User: The target is ribosome-binding factor A from Verrucomicrobiota: MSNRNIRVSELLKREISEILHTRYQKESVTVTITGVDVSPDHSQATVFYSFLADQTDLWGTQRFLDQVSGKIRHEVGKRIVLKRIPALRFEFDEALSQGYRINDIIDSLELADDQRED

The starting minibinder is: SQRERYRAFFSAIGRNLDRKIDEAIARGDAEKLVRYFELYLEFAYIYGKYVAGGSPEAIINSPLGIRARELAARVARALQ

A model of the two together, with the target as the first chain:
């Protein structure tokens, strides 16, 4: 991935996250954008997301994001200057979500030890 | 890329689990050992699936898949 694509990916991640937080706050309260991968020709971007805490309705969240992806893309076009604003495709970040879950379990096991010893 | 982000993140998890397994063996804490080894097996599967290419062969032959098999013998001895 070129340095320009990395910069575009980080810019898109930031702007998409802000649009979700400000314009779709109720629908996206548990949603975190974990990464954006932009195609080489900038025609498409995959926007990865996960959940902050407890499990929520994955199908409902995916349907919502699919329904508003065009509106989010339009808002991105108002906020940043790019030669081409990519079409957005939202995808649940299962691998990162599972990694976070493993870390949470480790932390819970360590917390129980600390409470027992202290 | 997404694969590069995963490699750094998952490598840190793998090292942490290795350390926790070693500590549980040293303490003779069988309950923690079983819990951490179960997590290691789940983690090795996730790593093989998302970082090492996703085929059954890639999962089994990934660094974490290989390590998980080595750990199984150590865990079995520690639980005896």
């Amino acid at each position: 991935m070129s340095n320009r694509n990395i910069r575009v990916s980080e810019l898109l991640k930031r702007e998409i996250s802000e649009i979700l937080h400000t314009r779709y706050q109720k629908e996206s309260v548990t949603v975190t954008i974990t990464g954006v991968d932009v195609s080489p020709d900038h025609s498409q971007a995959t926007v990865f997301y996960s959940f902050l805490a407890d499990q929520t309705d994955l199908w409902g969240t995916q349907r919502f994001l699919d329904q508003v992806s065009g509106k989010i893309r339009h808002e991105v076009g108002k906020r940043i200057v790019l030669k081409r604003i990519p079409a957005l495709r939202f995808e649940f970040d299962e691998a990162l979500s599972q990694g976070y879950r493993i870390n949470d379990i480790i932390d819970s096991l360590e917390l129980a030890d600390d409470q027992r010893e202290d | 890329s997404q694969r590069e982000r995963y490699r750094a993140f998952f490598s840190a998890i793998g090292r942490n689990l290795d350390r926790k397994i070693d500590e549980a063996i040293a303490r003779g804490d069988a309950e923690k050992l079983v819990r951490y080894f179960e997590l290691y097996l789940e983690f090795a599967y996730i790593y093989g699936k998302y970082v090492a290419g996703g085929s059954p062969e890639a999962i089994i032959n990934s660094p974490l898949g290989i390590r998980a098999r080595e750990l199984a013998a150590r865990v079995a001895r520690a639980l005896q």

Nothing here is measured; all structures and outcomes are computed predictions.

Is L39->F, in the binder's second helix, expected to increase affinity for the target?

Expert: No; a large decrease is expected. L39 rests against target I105, and with phenylalanine there the binder cannot be placed reliably. The rigid ring is probably too bulky for the space. The starting design remains the reference, meaning the best design so far.

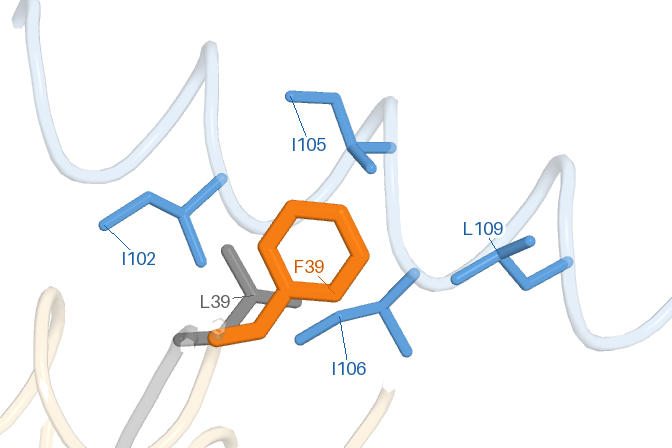
Binder L39->F, with the old side chain in grey, the new one in orange, and target I102, I105, I106 and L109 in blue. The close-ups each come from a single predicted structure, whose polar contacts are dashed; some don't hold up in repeat predictions, and the text doesn't count them.

User: Comment on whether F10->S, in the first helix, favours or disfavours binding.

Expert: It is predicted to disfavour binding. Binder F10 lies against target A95, whereas the serine variant has no dependable bound arrangement. A small polar side chain presumably cannot cover that nonpolar spot.

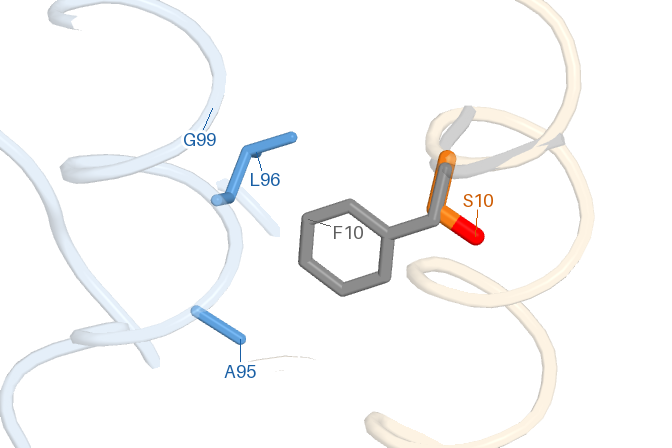
Binder F10->S beside target A95, L96 and G99.

User: Is F10->V harmful or helpful?

Expert: Harmful, by the prediction. Valine does not maintain the contact with target A95, and binder I13 also loses touch with target N103. Being hydrophobic seems insufficient without the ring's reach, so F10 stays.

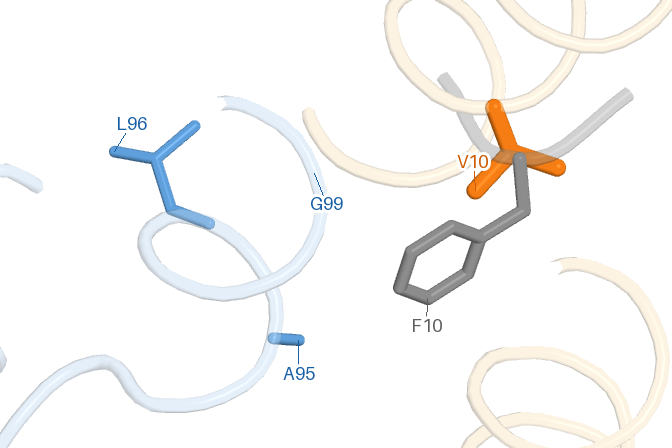
Binder F10->V with target A95, L96 and G99.

User: Is L39->N expected to increase affinity?

Expert: No; a decrease is expected. With asparagine replacing the leucine that meets target I105, no convincing complex emerges. Asparagine is close to leucine in size but polar, so the two variants together suggest that this site needs both nonpolar character and a suitable shape.

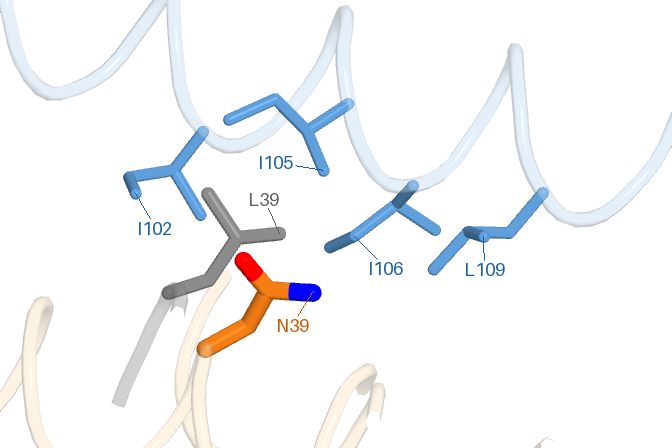
Binder L39->N near target I102, I105, I106 and L109.

User: Does R27->Y, late in the first helix, favour or disfavour binding?

Expert: It is predicted to do neither. R27 only grazes target D113, and tyrosine finds no lasting partner. Elsewhere, binder E42 and I46 gain contact with target I102, while binder K32 loses its hydrogen bond to the backbone of target L109. These shifts may offset one another, and the reference keeps R27.

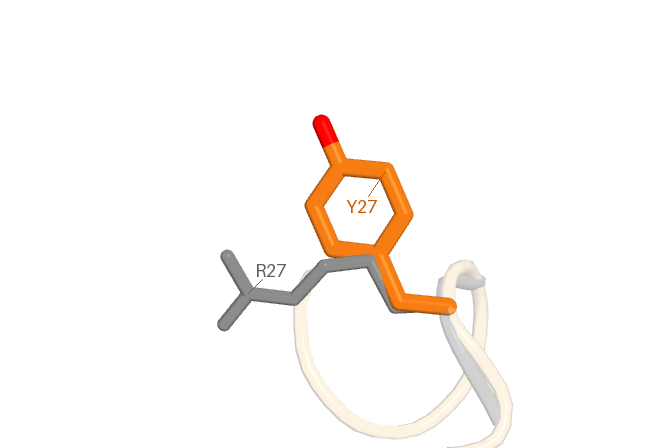
Binder R27->Y, with the old binder overlaid on the new pose and no target residue near enough to draw.

User: Is N16->R, in the first helix, harmful or helpful?

Expert: Helpful, according to the prediction. N16 only brushes target I106. Arginine lies against I106, hydrogen-bonds to target N103 and forms salt bridges with target D107 and E110. Its long stem and positive tip appear well matched to a hydrophobic residue bordered by acids. Elsewhere, the backbone of binder Q2 gains a hydrogen bond to target D37 and binder F10 reaches target G99, while binder F43 loosens from target I102. This variant becomes the reference.

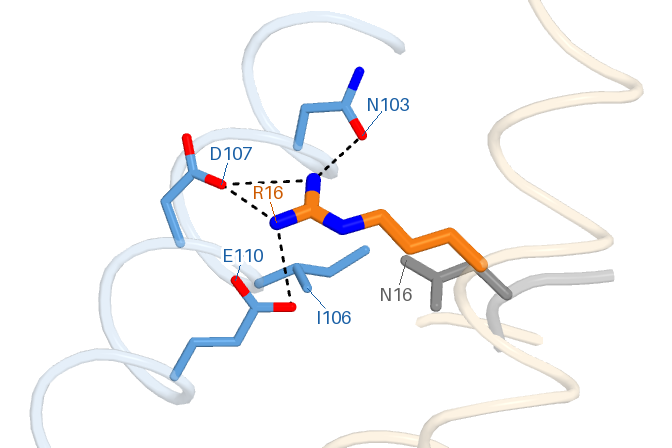
Binder N16->R with target N103, I106, D107 and E110.

User: Is K32->L, in the second helix, expected to increase affinity?

Expert: No; essentially no change is expected. K32 touches target L109 and pairs with target D113, but also sits near the positive target R116. Leucine simply rests against D113. Losing an attraction and a repulsion together may even out, and K32 is retained.

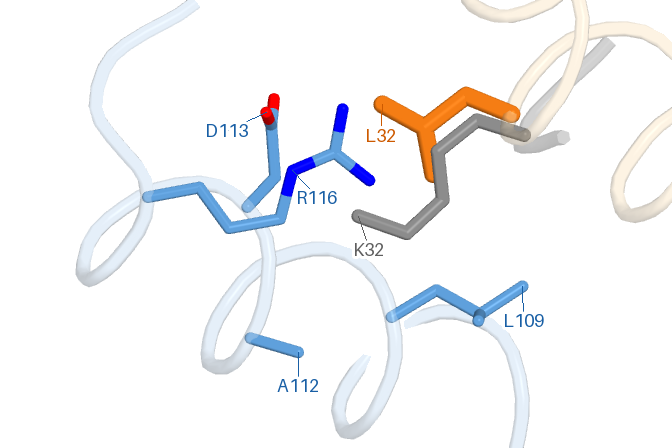
Binder K32->L beside target L109, A112, D113 and R116.

User: Comment on whether F43->A, in the second helix, favours or disfavours binding.

Expert: It is predicted to favour binding. Both residues make only glancing contact with target I102, so their own contacts do not explain the gain. Neighbouring binder E42 now settles against I102, which suggests that removing the ring lets this stretch fit better. The reference now carries N16->R and F43->A.

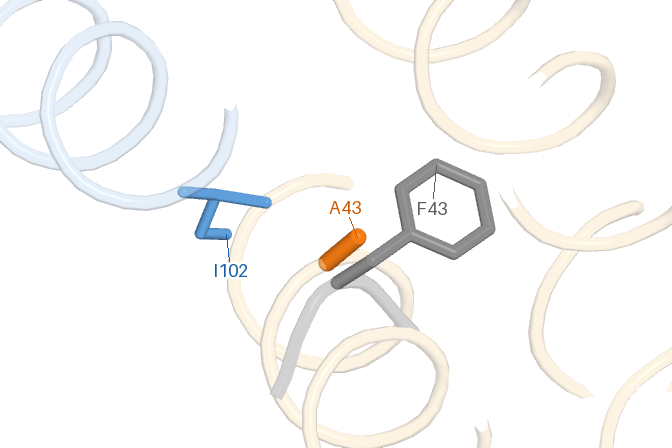
Binder F43->A next to target I102.

User: Is Y6->R, early in the first helix, harmful or helpful?

Expert: Helpful, as modelled. Y6 hydrogen-bonds to target D93 and lies against it and target A95. Arginine makes a salt bridge with D93 while contacting both A95 and target L96. Hydrogen bonds also appear from binder Q2 to target T34 and from binder R5 to the backbone of target V36. Arginine probably suits the site by adding charge pairing while preserving nonpolar contact. The replacement joins the reference.

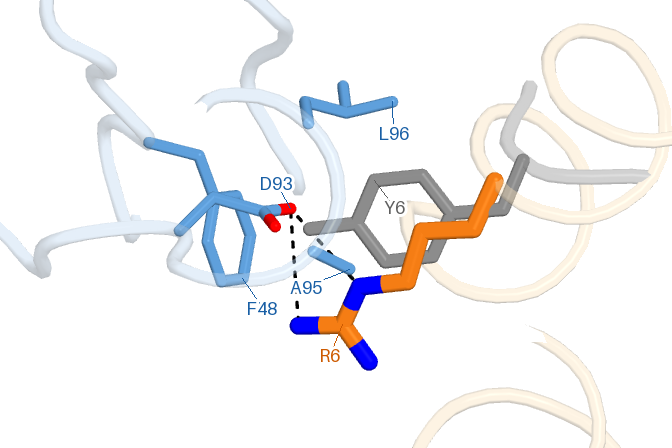
Binder Y6->R with target F48, D93, A95 and L96.

User: Is R6->M expected to increase affinity?

Expert: No; a decrease is expected. Methionine preserves the contacts with target A95 and L96 but cannot form the salt bridge to target D93. That points to the charge as an important part of arginine's contribution, and R6 stays.

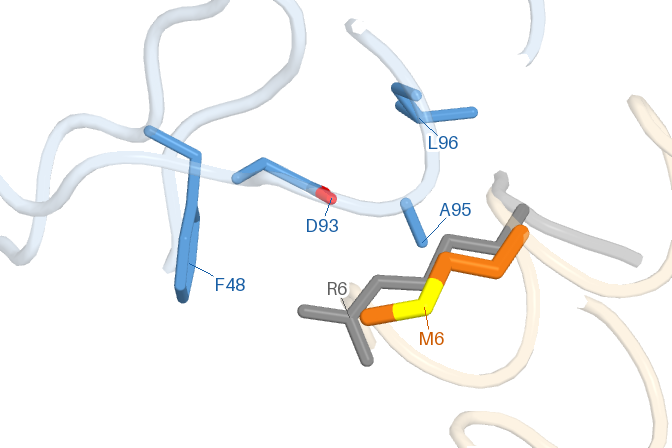
Binder R6->M with target F48, D93, A95 and L96.

User: Does S1->Q, at the binder's N-terminus, favour or disfavour binding?

Expert: Neither, in the prediction. Serine hardly reaches target D37, while the longer glutamine lies against it. A contact from a chain end, which is often mobile, may be worth little. The reference keeps S1.

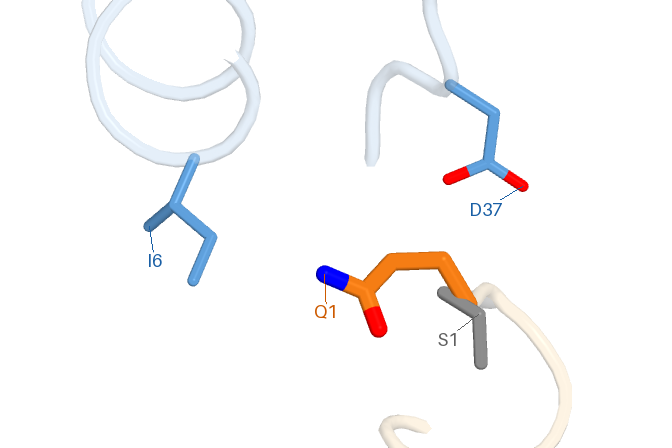
Binder S1->Q near target I6 and D37.

User: Is K32->R harmful or helpful?

Expert: Neither, going by the prediction. Arginine keeps the salt bridge to target D113 and the proximity to target R116, while its packing shifts from target L109 to D113. The balance of charges looks much the same, and the replacement is not carried forward.

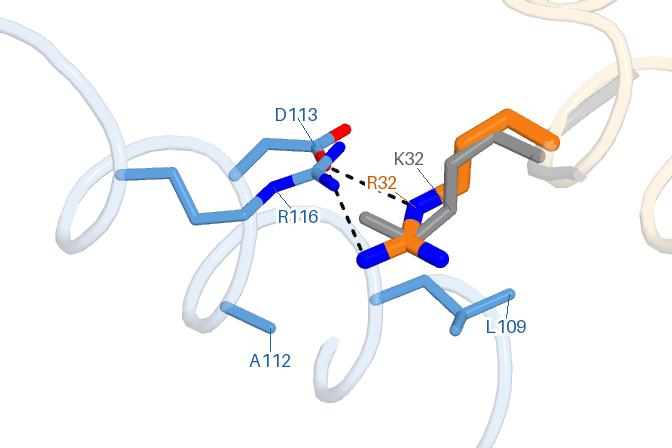
Binder K32->R beside target L109, A112, D113 and R116.

User: Is F10->A expected to increase affinity?

Expert: No; weaker binding is expected. In the current reference, F10 covers target A95 and G99. Alanine holds neither contact, and binder R6 also comes away from target L96. Those small alanine and glycine residues on the target probably leave a hollow that takes a large side chain to fill, consistent with the serine and valine variants.

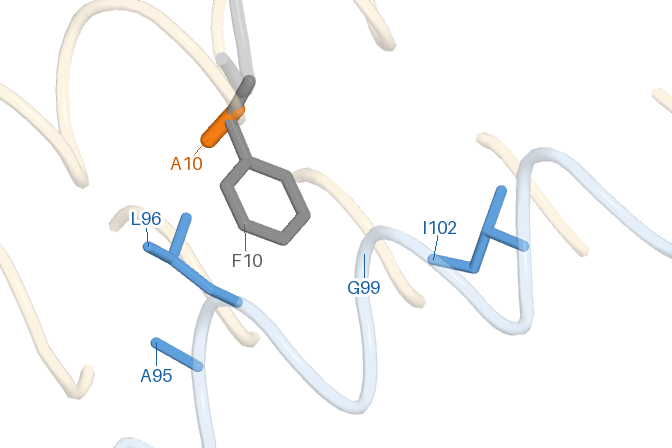
Binder F10->A with target A95, L96, G99 and I102.

User: Comment on whether I13->M, in the first helix, favours or disfavours binding.

Expert: It is predicted to do neither. Both side chains touch target G99, and methionine trades target N103 for target I102. One hydrophobic residue seems able to stand in for the other here. The reference retains I13.

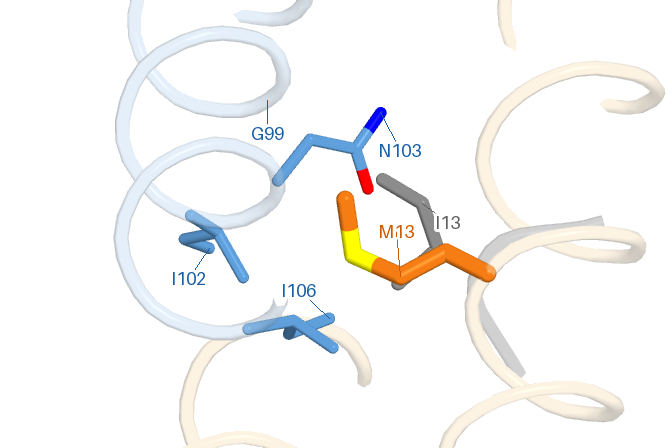
Binder I13->M among target G99, I102, N103 and I106.

User: Is D29->Q, in the loop between the first two helices, harmful or helpful?

Expert: Neither, as computed. D29 forms a salt bridge with target R116 but lies near the similarly negative target D113. Glutamine exchanges both for a hydrogen bond to D113, and binder K32 gains packing against that residue. Gains and losses plausibly cancel, so D29 remains.

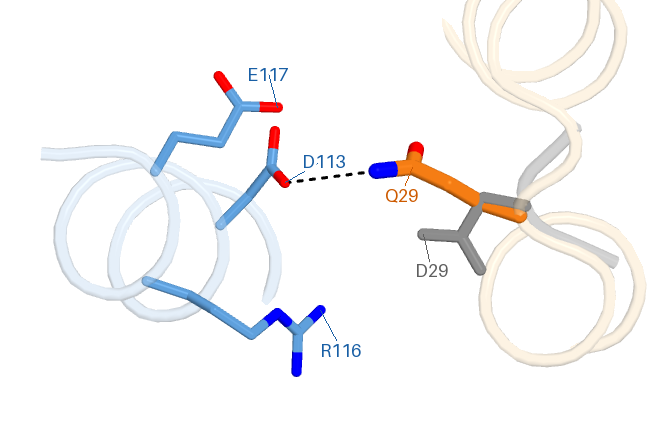
Binder D29->Q near target D113, R116 and E117.

User: Is E42->V, in the second helix, expected to increase affinity?

Expert: No; little change is expected. Valine gives up the salt bridge to target R101 and most of the contact with target I102. The contacts do not explain why this costs so little, although solvent-exposed salt bridges often contribute only modestly. E42 is kept.

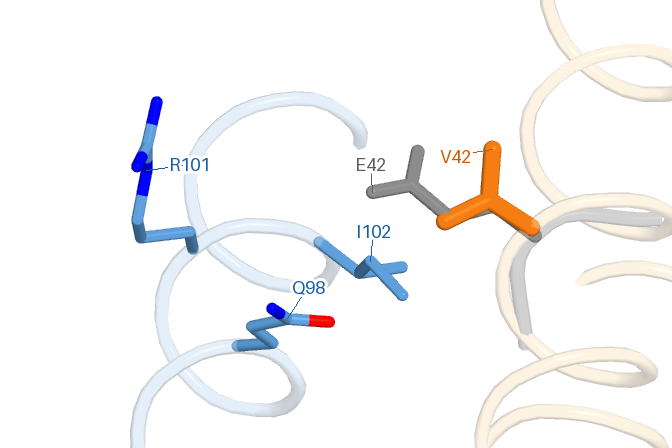
Binder E42->V beside target Q98, R101 and I102.

User: Does F10->R favour or disfavour binding?

Expert: It is predicted to disfavour binding strongly. With arginine in place of the ring over target A95 and G99, the binder's position becomes uncertain. Length alone is apparently not enough, and burying a charge against this nonpolar patch is likely to be costly.

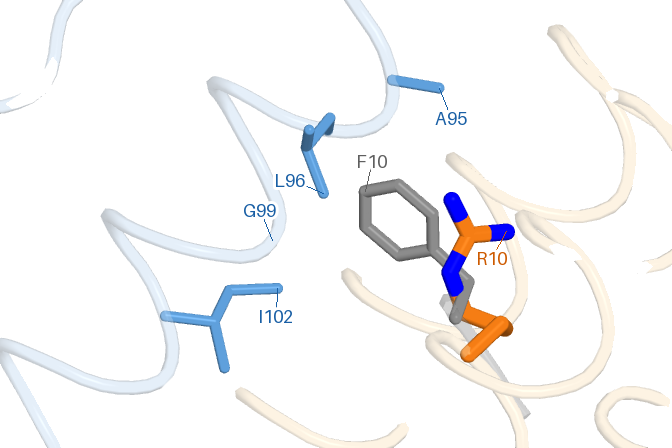
Binder F10->R with target A95, L96, G99 and I102.

User: Is A30->P, at the start of the second helix, harmful or helpful?

Expert: Neither, the prediction suggests. Neither residue has a persistent contact with the target, and proline is often tolerated at the beginning of a helix, where its missing backbone hydrogen matters little. The reference is unchanged.

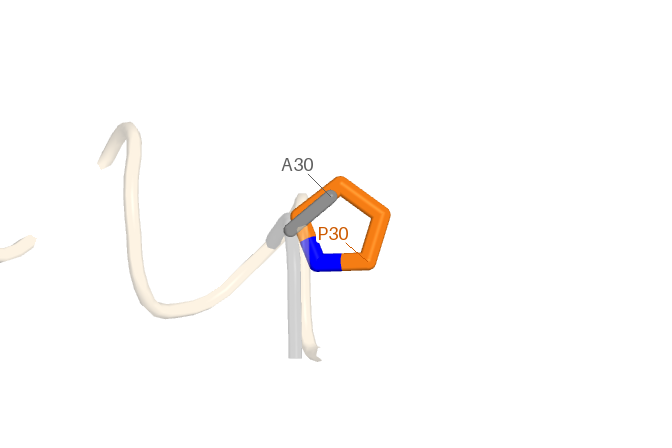
Binder A30->P, with no target residue near enough to draw.

User: Is L17->E, in the first helix, expected to increase affinity?

Expert: No; a large decrease is expected. L17 sits against target I106. Glutamate still touches I106 but brings a negative charge up against target E110. Binder K20 loses its salt bridge to E110, instead contacting target D113 and pairing with target D114, and binder I13 leaves target G99. Binder D29 is no longer close to the like charge of D113, but that relief is probably outweighed by the new repulsion and by placing an acid on a hydrophobic surface. L17 stays.

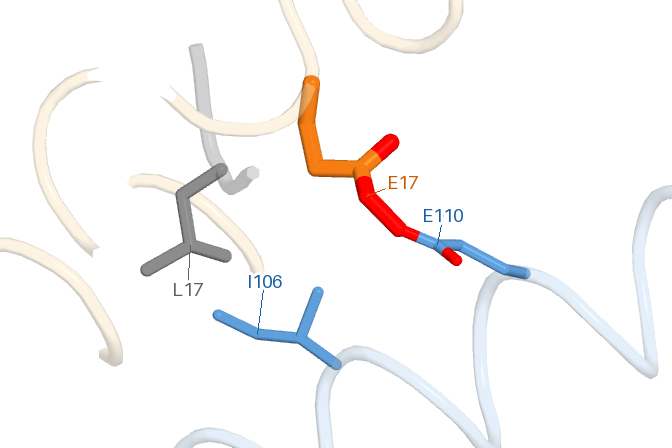
Binder L17->E with target I106 and E110, the old binder overlaid on the new pose.

User: Which design is best overall?

Expert: The one carrying Y6->R, N16->R and F43->A, which is predicted to bind far better than the start and has a confidently modelled interface. Its sequence is: SQRERRRAFFSAIGRRLDRKIDEAIARGDAEKLVRYFELYLEAAYIYGKYVAGGSPEAIINSPLGIRARELAARVARALQ

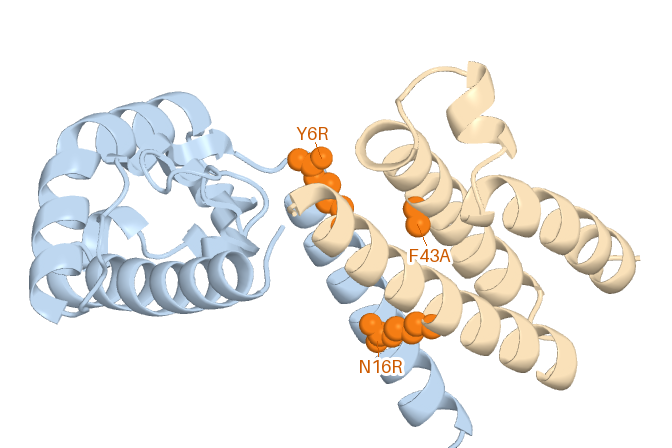
The final complex, with the target in pale blue, the binder in pale orange, and side chains that differ from the start as orange spheres.

User: What does this target want from a binder?

Expert: The predictions favour a nonpolar strip laid along the target's C-terminal helical stretch. On the binder, that means a large ring at F10 over target A95 and G99, leucine at position 17 against target I106, and leucine at position 39 against target I105. Binder position 13 accepts isoleucine or methionine, and position 43 does better with alanine than with phenylalanine.

Around that strip, they favour long positive side chains that reach the target's acids: binder R6 for target D93, and binder R16 for target D107 and E110. Binder R5, F9 and K20 also make contacts, but no variant tests them. The replacements at binder positions 1, 27, 29, 30, 32 and 42 make little predicted difference, even where a salt bridge is lost.

The predictions argue against shrinking or charging binder F10, putting an aromatic or polar residue at position 39, removing the positive charge at position 6, and placing an acid at position 17 beside target E110.